User: The target is the molybdopterin synthase catalytic subunit: MPPYSRTATRSPSCPRSQAADPGRYRMNADVRLLQSPLDASGELAAFTAAHRAAGGVVSFLGQVREGDGVEALELRHYGPLTEPAMRALGESVLERWSLEGLLILHRAGVMEPGDPIVLVAAAARHRRDAFAAADFAMDHLKSESWFWKREKADGAWRWIEPREQDYADIARWA

The starting nanobody, numbered sequentially rather than by an antibody scheme, is: QVQLVESGGGLVQAEGSLRLSCLVSGDVPFNGIMGWYRQAPGKQREFVARILILGIIEYADSVRGRFTISKDNSKKTLYLQMGSLQPEDTAVYYCRLEAPDDYWGQGTQVTVSS

Predicted structure:
Amino acid sequence: MPPYSRTATRSPSCPRSQAADPGRYRMNADVRLLQSPLDASGELAAFTAAHRAAGGVVSFLGQVREGDGVEALELRHYGPLTEPAMRALGESVLERWSLEGLLILHRAGVMEPGDPIVLVAAAARHRRDAFAAADFAMDHLKSESWFWKREKADGAWRWIEPREQDYADIARWA
Amino acid sequence: QVQLVESGGGLVQAEGSLRLSCLVSGDVPFNGIMGWYRQAPGKQREFVARILILGIIEYADSVRGRFTISKDNSKKTLYLQMGSLQPEDTAVYYCRLEAPDDYWGQGTQVTVSS
């Protein structure tokens, strides 16, 4: 058995070897890791305008919570892993559901209460697919160790460990 | 204050073994990306091994099959088990926390005699 790594399972029904960049021939996911403020309303407006054939669009906006004395949030990432993992998630979602479009935007860096962190949007002909796709994407984004989170309160930063509920949310997709 | 303290270096004969340890202290999450680097005299510091998220492990080609990286979360300690050592493995070995923040240890000398 080779060293532990993810094993490719099966190819999509379309010819997989015909392009230098396979993502250019598929329904693409727009997956970006942002180092600057996320313009959530602008991004969602552009997404809906680009997918007018979809009967439904489902989106989730995550933002920095106000309250509990939180002054700031910082999300750190690891470039060699974080962005490739986000792209792989987008591909997984497209393989599981019939979508007209998929948007996964996640910000890193220092943010203030009220700032957008993540925007997921799924466009589909059938609302069931759009809801399931968005829900799946968010469960995996929240639970994966692709980001390290710390919060500033009382002038001091503290690292925040992942919650047990995040792992339970992923298990339901098994 | 975050500190990484290496230990376990020393002089060993070719084909011998050593186990390096790196004790991590301070306010950091120990689920970070940690690794070992080395620097031989007159050479640039080079990657040796690292543990990524979800237990994924990477090795430099020059040490694959001879070195094993591991960690003990309860002791906040990263290890490098080095086997089949050769004179070319002679270097100062550094522990590194690569993410979420970047910290280096001060290094421990490993010398492999022929």
């Amino acid at each position: 058995m080779p060293p532990y790594s993810r094993t490719a399972t099966r190819s999509p029904s379309c010819p997989r070897s015909q392009a230098a960049d396979p993502g250019r021939y598929r329904m693409n996911a727009d997956v970006r890791l942002l180092q600057s403020p996320l313009d959530a309303s602008g991004e969602l407006a552009a997404f809906t305008a680009a997918h007018r054939a979809a009967g439904g669009v489902v989106s989730f906006l995550g933002q920095v919570r106000e309250g509990d004395g939180v002054e700031a949030l910082e999300l750190r990432h690891y470039g060699p892993l974080t962005e490739p993992a986000m792209r792989a998630l987008g591909e997984s979602v497209l393989e599981r559901w019939s979508l007209e479009g998929l948007l996964i935007l996640h910000r890193a860096g220092v943010m203030e209460p009220g700032d957008p962190i993540v925007l997921v949007a799924a466009a589909a002909r059938h609302r069931r697919d759009a809801f399931a796709a968005a829900d799946f994407a968010m469960d995996h984004l929240k639970s994966e160790s692709w980001f390290w989170k710390r919060e500033k309160a009382d002038g001091a930063w503290r690292w925040i460990e992942p919650r047990e509920q995040d792992y339970a949310d992923i298990a339901r997709w098994a | 204050q975050v500190q990484l303290v290496e230990s376990g270096g020393g002089l060993v004969q070719a084909e011998g073994s050593l186990r390096l340890s790196c004790l991590v202290s301070g306010d950091v999450p120990f689920n970070g990306i940690m690794g070992w680097y080395r620097q031989a005299p007159g050479k640039q510091r080079e990657f040796v091994a690292r543990i990524l998220i979800l237990g994924i492990i990477e090795y430099a080609d020059s040490v694959r099959g001879r070195f094993t990286i591991s960690k003990d979360n309860s002791k906040k300690t990263l290890y490098l088990q080095m086997g089949s050592l050769q004179p070319e493995d002679t270097a100062v070995y550094y522990c590194r926390l690569e993410a979420p923040d970047d910290y280096w240890g001060q290094g421990t000398q490993v010398t492999v005699s022929s």

How does it sit?

Advisor: Every structure and binding outcome here is computed, not measured. The binder gathers around target W148, which meets P29, N31 and I33 from CDR1, I53 from CDR2, and A99 and P100 from CDR3. On one side, binder L52 and I53 cover target L81. On the other, binder P29 and P100 rest against target W159, and D101 forms a salt bridge with target R76.

User: What does L52P+L54N do? L52 lies against target L81, while L54 grazes target E144.

Advisor: Predicted affinity is essentially unchanged, so the starting design remains the current lead. P52 has no lasting contact, but N54 reaches target L81, perhaps compensating.

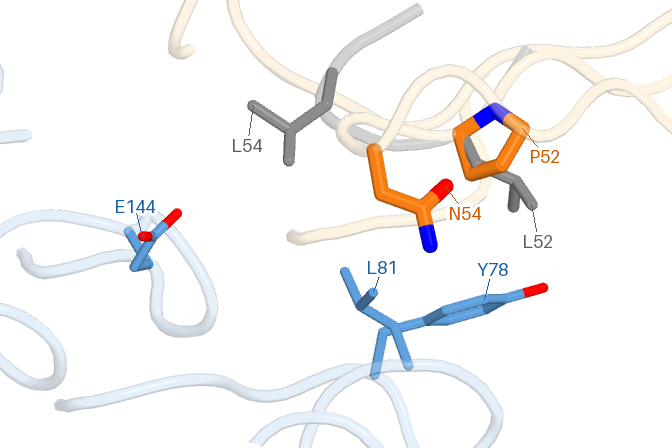
L52P+L54N near target Y78, L81 and E144, with old side chains gray, new ones orange and target residues blue. These views use one predicted model apiece and draw its polar contacts as dashes; a bond that most other predictions lack is treated as absent in the text.

User: And N31Y+P100L? N31 hydrogen-bonds to target W148, and P100 nestles among target R76, W148 and W159.

Advisor: This mutant scores far below the current lead and has no reliable pose. Tyrosine may crowd the site, or the loop may need proline's rigidity.

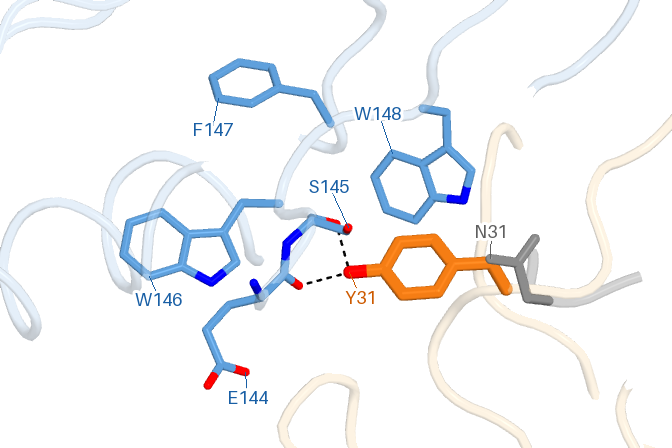
N31Y beside target S145, W146 and W148.

User: What about G32E+D101E? G32 skims target W148, and D101 pairs with target R76.

Advisor: It scores level with the current lead, which stays. E101 keeps the salt bridge and reaches target W159, while E32 remains marginal. Binder F30 gains contacts, but several others with target W148 disappear, suggesting an even trade.

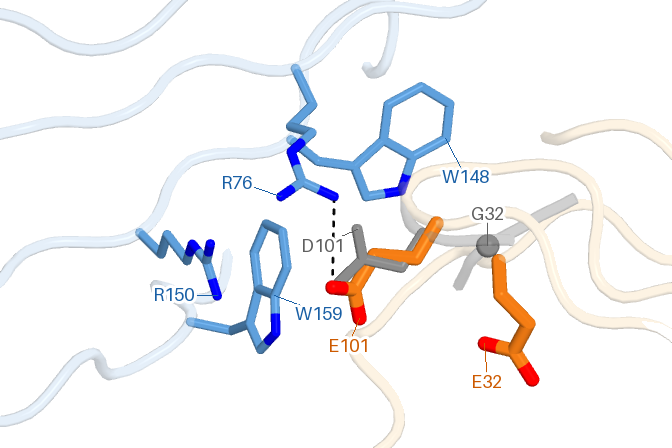
G32E+D101E near target R76, W148 and W159.

User: How does E98Y+D101R fare? E98 hydrogen-bonds to target Y78, and D101 offsets target R76's charge.

Advisor: Predicted affinity decreases sharply, and no dependable pose emerges. An arginine facing target R76 would plausibly be repelled, though the bulky tyrosine could also be responsible.

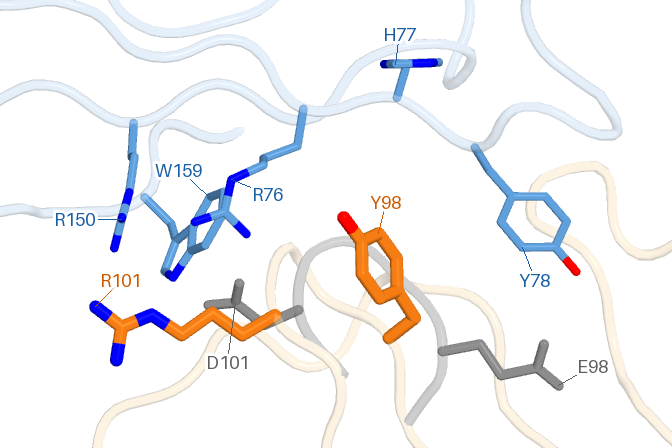
E98Y+D101R laid onto the earlier design's pose, near target R76 and Y78.

User: Take I53V+P100M. I53 touches target L81, S145, W146 and W148, and P100's backbone hydrogen-bonds to target R76.

Advisor: The pair is predicted to impair binding and leaves the pose uncertain. That happens with both replacements of P100, hinting that its ring shapes CDR3, although neither is tested alone.

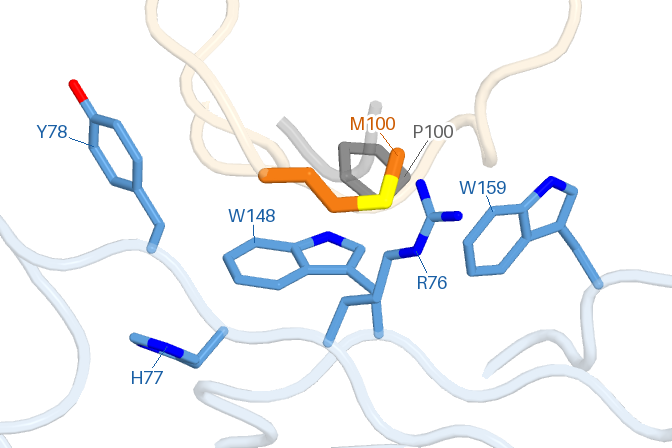
P100M among target R76, W148 and W159.

User: What of P29I+L52Y? P29 spans target W148 and W159, and L52 meets target L81.

Advisor: The mutant is predicted to bind more weakly. Y52 touches target Y78 and L81, but I29 keeps only W159, and binder N31 loses a hydrogen bond to W148. A looser hold on that tryptophan may outweigh the gains.

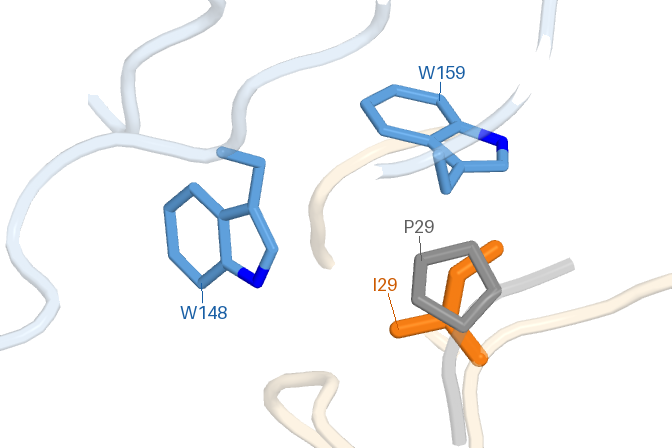
P29I beside target W148 and W159.

User: And I33V+L52V? I33 contacts target Y78 and W148, and L52 contacts target L81.

Advisor: Predicted affinity increases, making this the current lead. V33 keeps both aromatic partners, and V52 touches target Y78 as well as L81. Shorter hydrophobic side chains may let these surfaces fit more snugly.

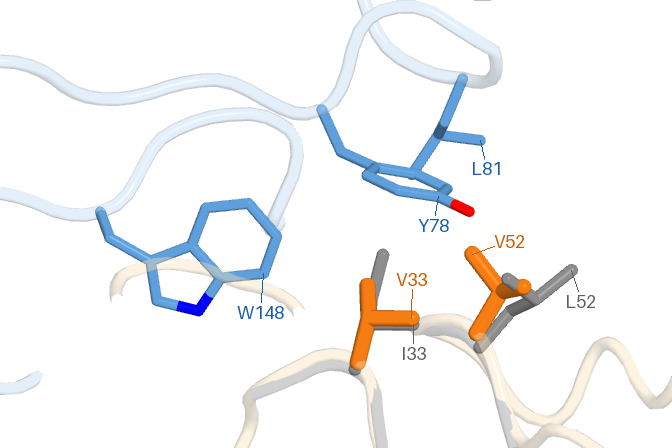
I33V+L52V near target Y78, L81 and W148.

User: What does I53P+D101S do? I53 now rests on target L81 and W148, and D101 still pairs with target R76.

Advisor: It is predicted to bind more tightly and becomes the current lead. P53 retains both contacts and S101 hydrogen-bonds to target R76, though binder V33 slips off W148. Proline may stiffen CDR2 usefully, and the salt bridge appears dispensable.

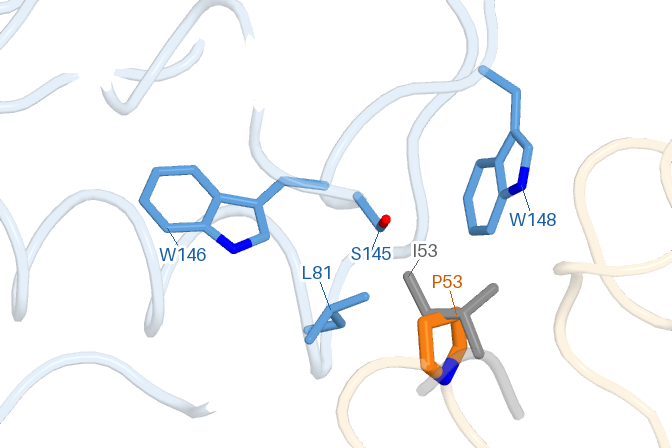
I53P beside target L81, W146 and W148.

User: How about G32N+L54R? G32 brushes target W148, and L54 leans on target W146.

Advisor: Predicted binding holds steady, so neither edit is kept. R54 forms a salt bridge with target E144, while N32 hardly engages. Binder V52 loses target Y78 and P53 loses target L81, possibly cancelling the gains.

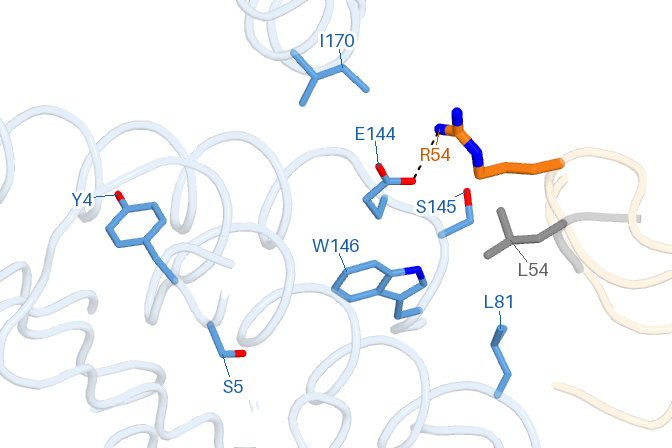
L54R near target E144, S145 and W146.

User: And M34L+L54G? M34 has no stable target contact, and L54 touches target W146.

Advisor: This mutant scores above the current lead and replaces it. Neither new residue holds the target, but a hydrogen bond from binder N31 switches from target W148 to S145. The benefit may be indirect, through loop shape or internal packing.

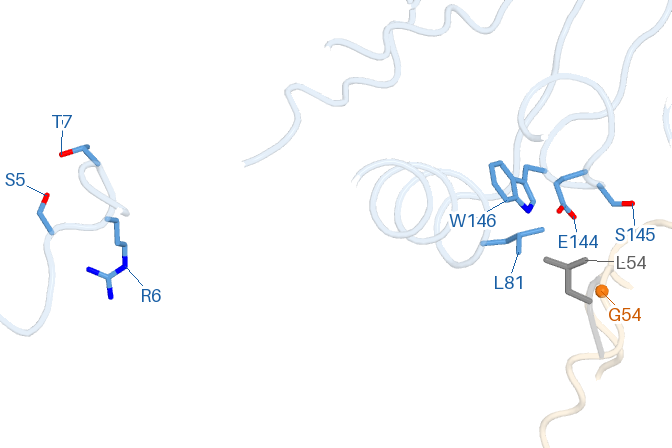
L54G near target E144, S145 and W146.

User: What happens with V33I+A99W? In the current lead, both old residues touch target Y78 and W148.

Advisor: Predicted affinity decreases steeply. W99 adds a hydrogen bond to target H77's backbone, but I33 loses target W148, and binder V52 loses target Y78 and L81. The added bulk probably pries CDR2 away.

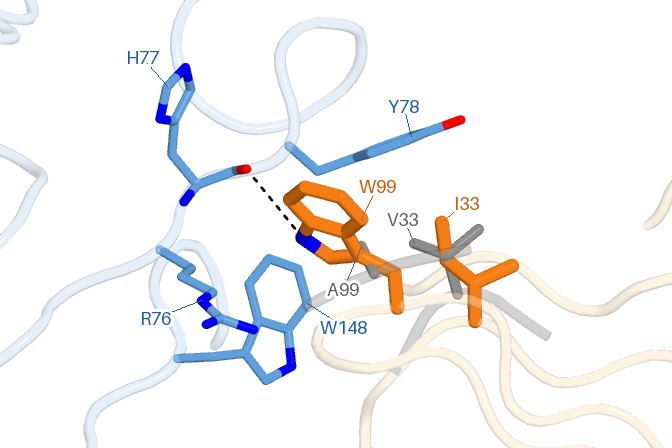
V33I+A99W near target H77, Y78 and W148.

User: And V33Y+V52A? V33 sits against target Y78 and W148, and V52 against target Y78 and L81.

Advisor: The mutant is predicted to bind much more weakly. Y33 keeps only target Y78, and A52 loses both partners, although binder E98 gains a hydrogen bond to Y78. Tyrosine may be too large here, and alanine too short.

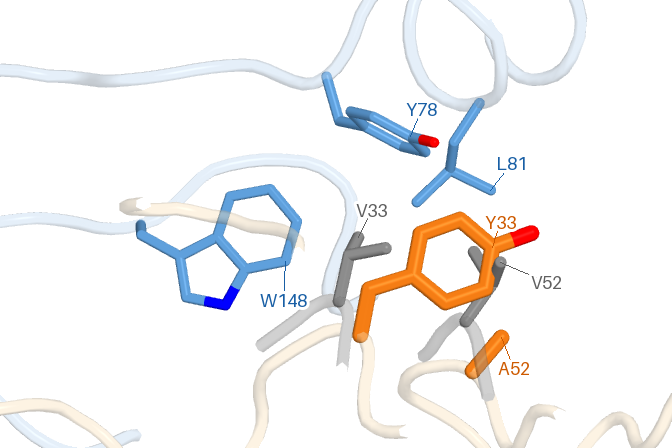
V33Y+V52A near target Y78, L81 and W148.

User: What about D27E+V28I? D27's backbone hydrogen-bonds to target W159, which V28 only skims.

Advisor: There is no clear change in predicted affinity, and the current lead stands. I28 settles against target W159 while E27 loses the hydrogen bond, so the effects may balance.

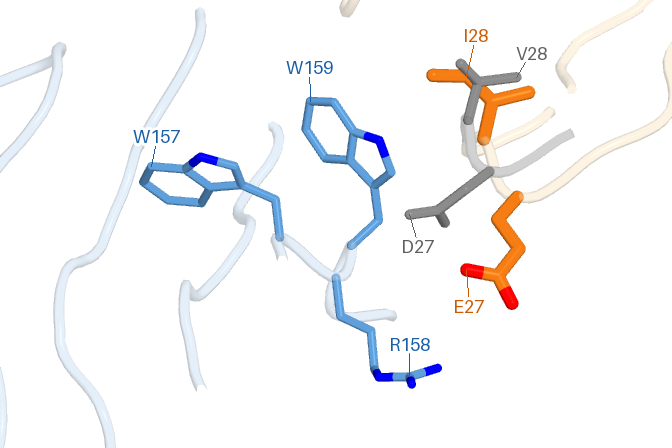
D27E+V28I beside target R158 and W159.

User: How does V28W+I56M fare? V28 grazes target W159, and I56 grazes target L81.

Advisor: It scores below the current lead. W28 meets target W159, but M56 makes no lasting contact. Binder P29, N31 and P53 lose contacts with target W148, S145 and L81 respectively, suggesting that changes at the rim disturb the center.

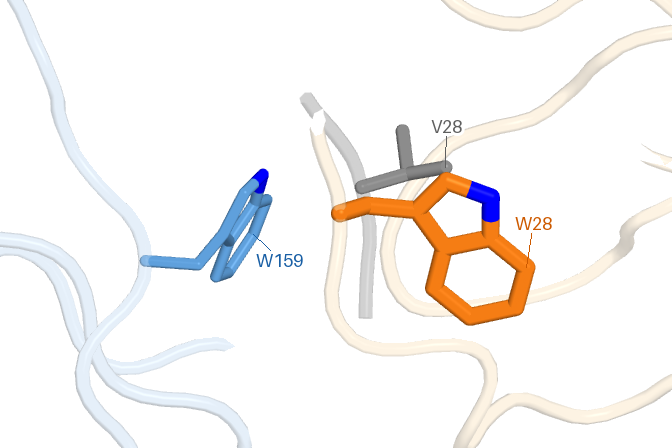
V28W beside target W159.

User: And I56L+E98Y? I56 lightly touches target L81, and E98 now only brushes target Y78.

Advisor: These edits are predicted to impair binding severely, and the pose cannot be trusted. Both mutants carrying E98Y behave this way, which casts suspicion on the tyrosine without isolating it.

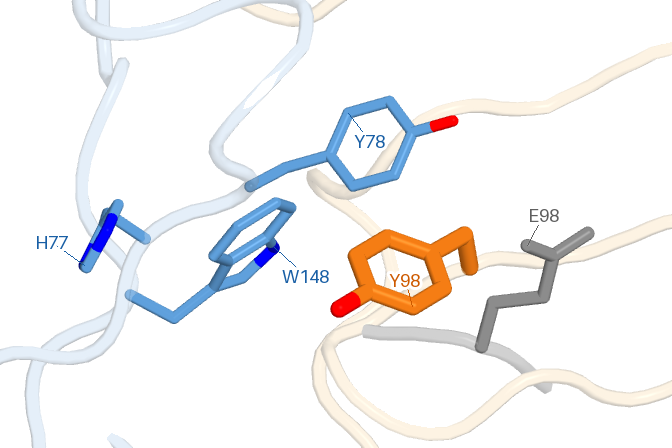
E98Y near target H77, Y78 and W148.

User: What does V52M+A99F do? V52 contacts target Y78 and L81, and A99 contacts target Y78 and W148.

Advisor: Predicted affinity decreases. F99 additionally reaches target R76 and H77, but binder P100 stops resting against R76, and M52 loses target L81. As with tryptophan, a large ring at binder position 99 seems to displace other contacts.

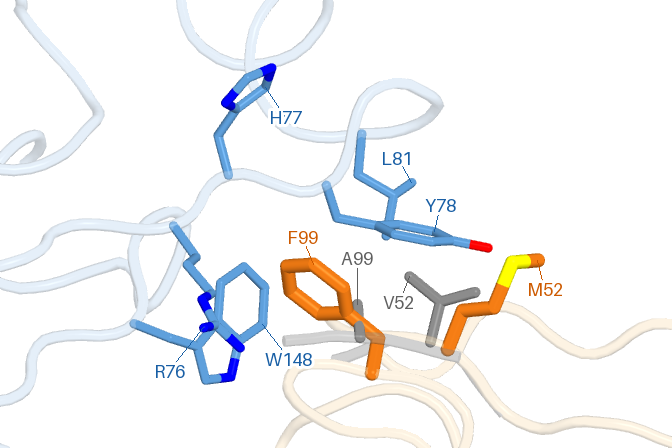
V52M+A99F near target R76, Y78, L81 and W148.

User: What about V33I+S101E? V33 touches target Y78 and W148, and S101 hydrogen-bonds to target R76.

Advisor: The mutant is predicted to bind more weakly. I33 keeps both partners, and E101 restores the salt bridge and touches target W159, yet binder V52 loses target Y78 and N31 loses target S145. Glutamate is tolerated in G32E+D101E, so isoleucine is the likelier cause.

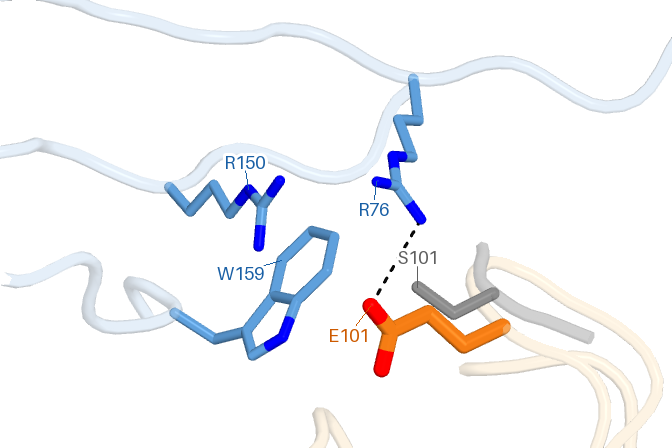
S101E near target R76 and W159.

User: And V28I+E98L? V28 skims target W159, and E98 skims target Y78.

Advisor: It scores below the current lead. Both new side chains sit more firmly against those rings, but binder N31 loses its hydrogen bond to target S145. Since V28I is tolerated alongside D27E, losing the glutamate at 98 may be the cost.

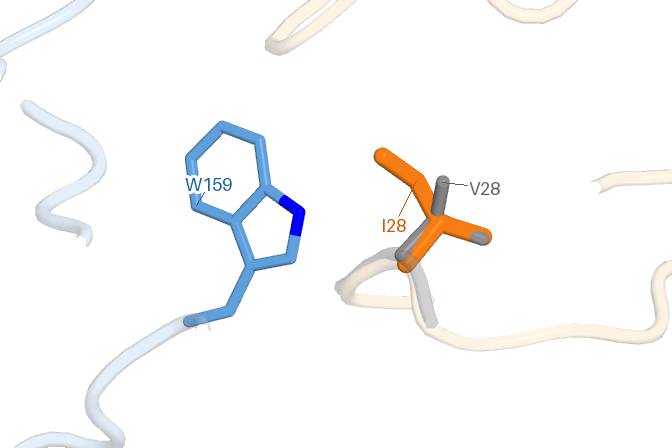
V28I beside target W159.

User: Which design comes out best, and what does this target want?

Advisor: The best carries I33V+M34L+L52V+I53P+L54G+D101S. It scores far above the start, with a confidently predicted interface: QVQLVESGGGLVQAEGSLRLSCLVSGDVPFNGVLGWYRQAPGKQREFVARIVPGGIIEYADSVRGRFTISKDNSKKTLYLQMGSLQPEDTAVYYCRLEAPSDYWGQGTQVTVSS

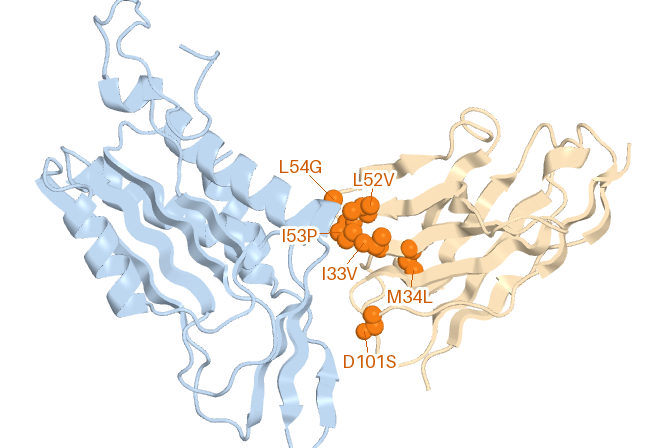
The whole final complex, with the target pale blue, the binder pale orange and side chains that differ from the start as orange spheres.

The predictions favor compact, nonpolar side chains around target Y78, L81, W148 and W159. On the binder, that means prolines at 29, 53 and 100, valines at 33 and 52, and alanine at 99. Hydrogen bonds complete the site: binder D27's backbone to target W159, N31 to target S145 and W148, and P100's backbone and S101 to target R76. Binder position 101 accepts serine or an acid, 54 needs no side chain, and 98 does best as glutamate.

They disfavor enlarging binder positions 33 or 99, replacing P100, putting tyrosine or leucine at 98, and facing target R76 with a positive charge. Because the edits come in pairs, each assignment is an inference, but extra bulk that gains a contact repeatedly coincides with losses elsewhere.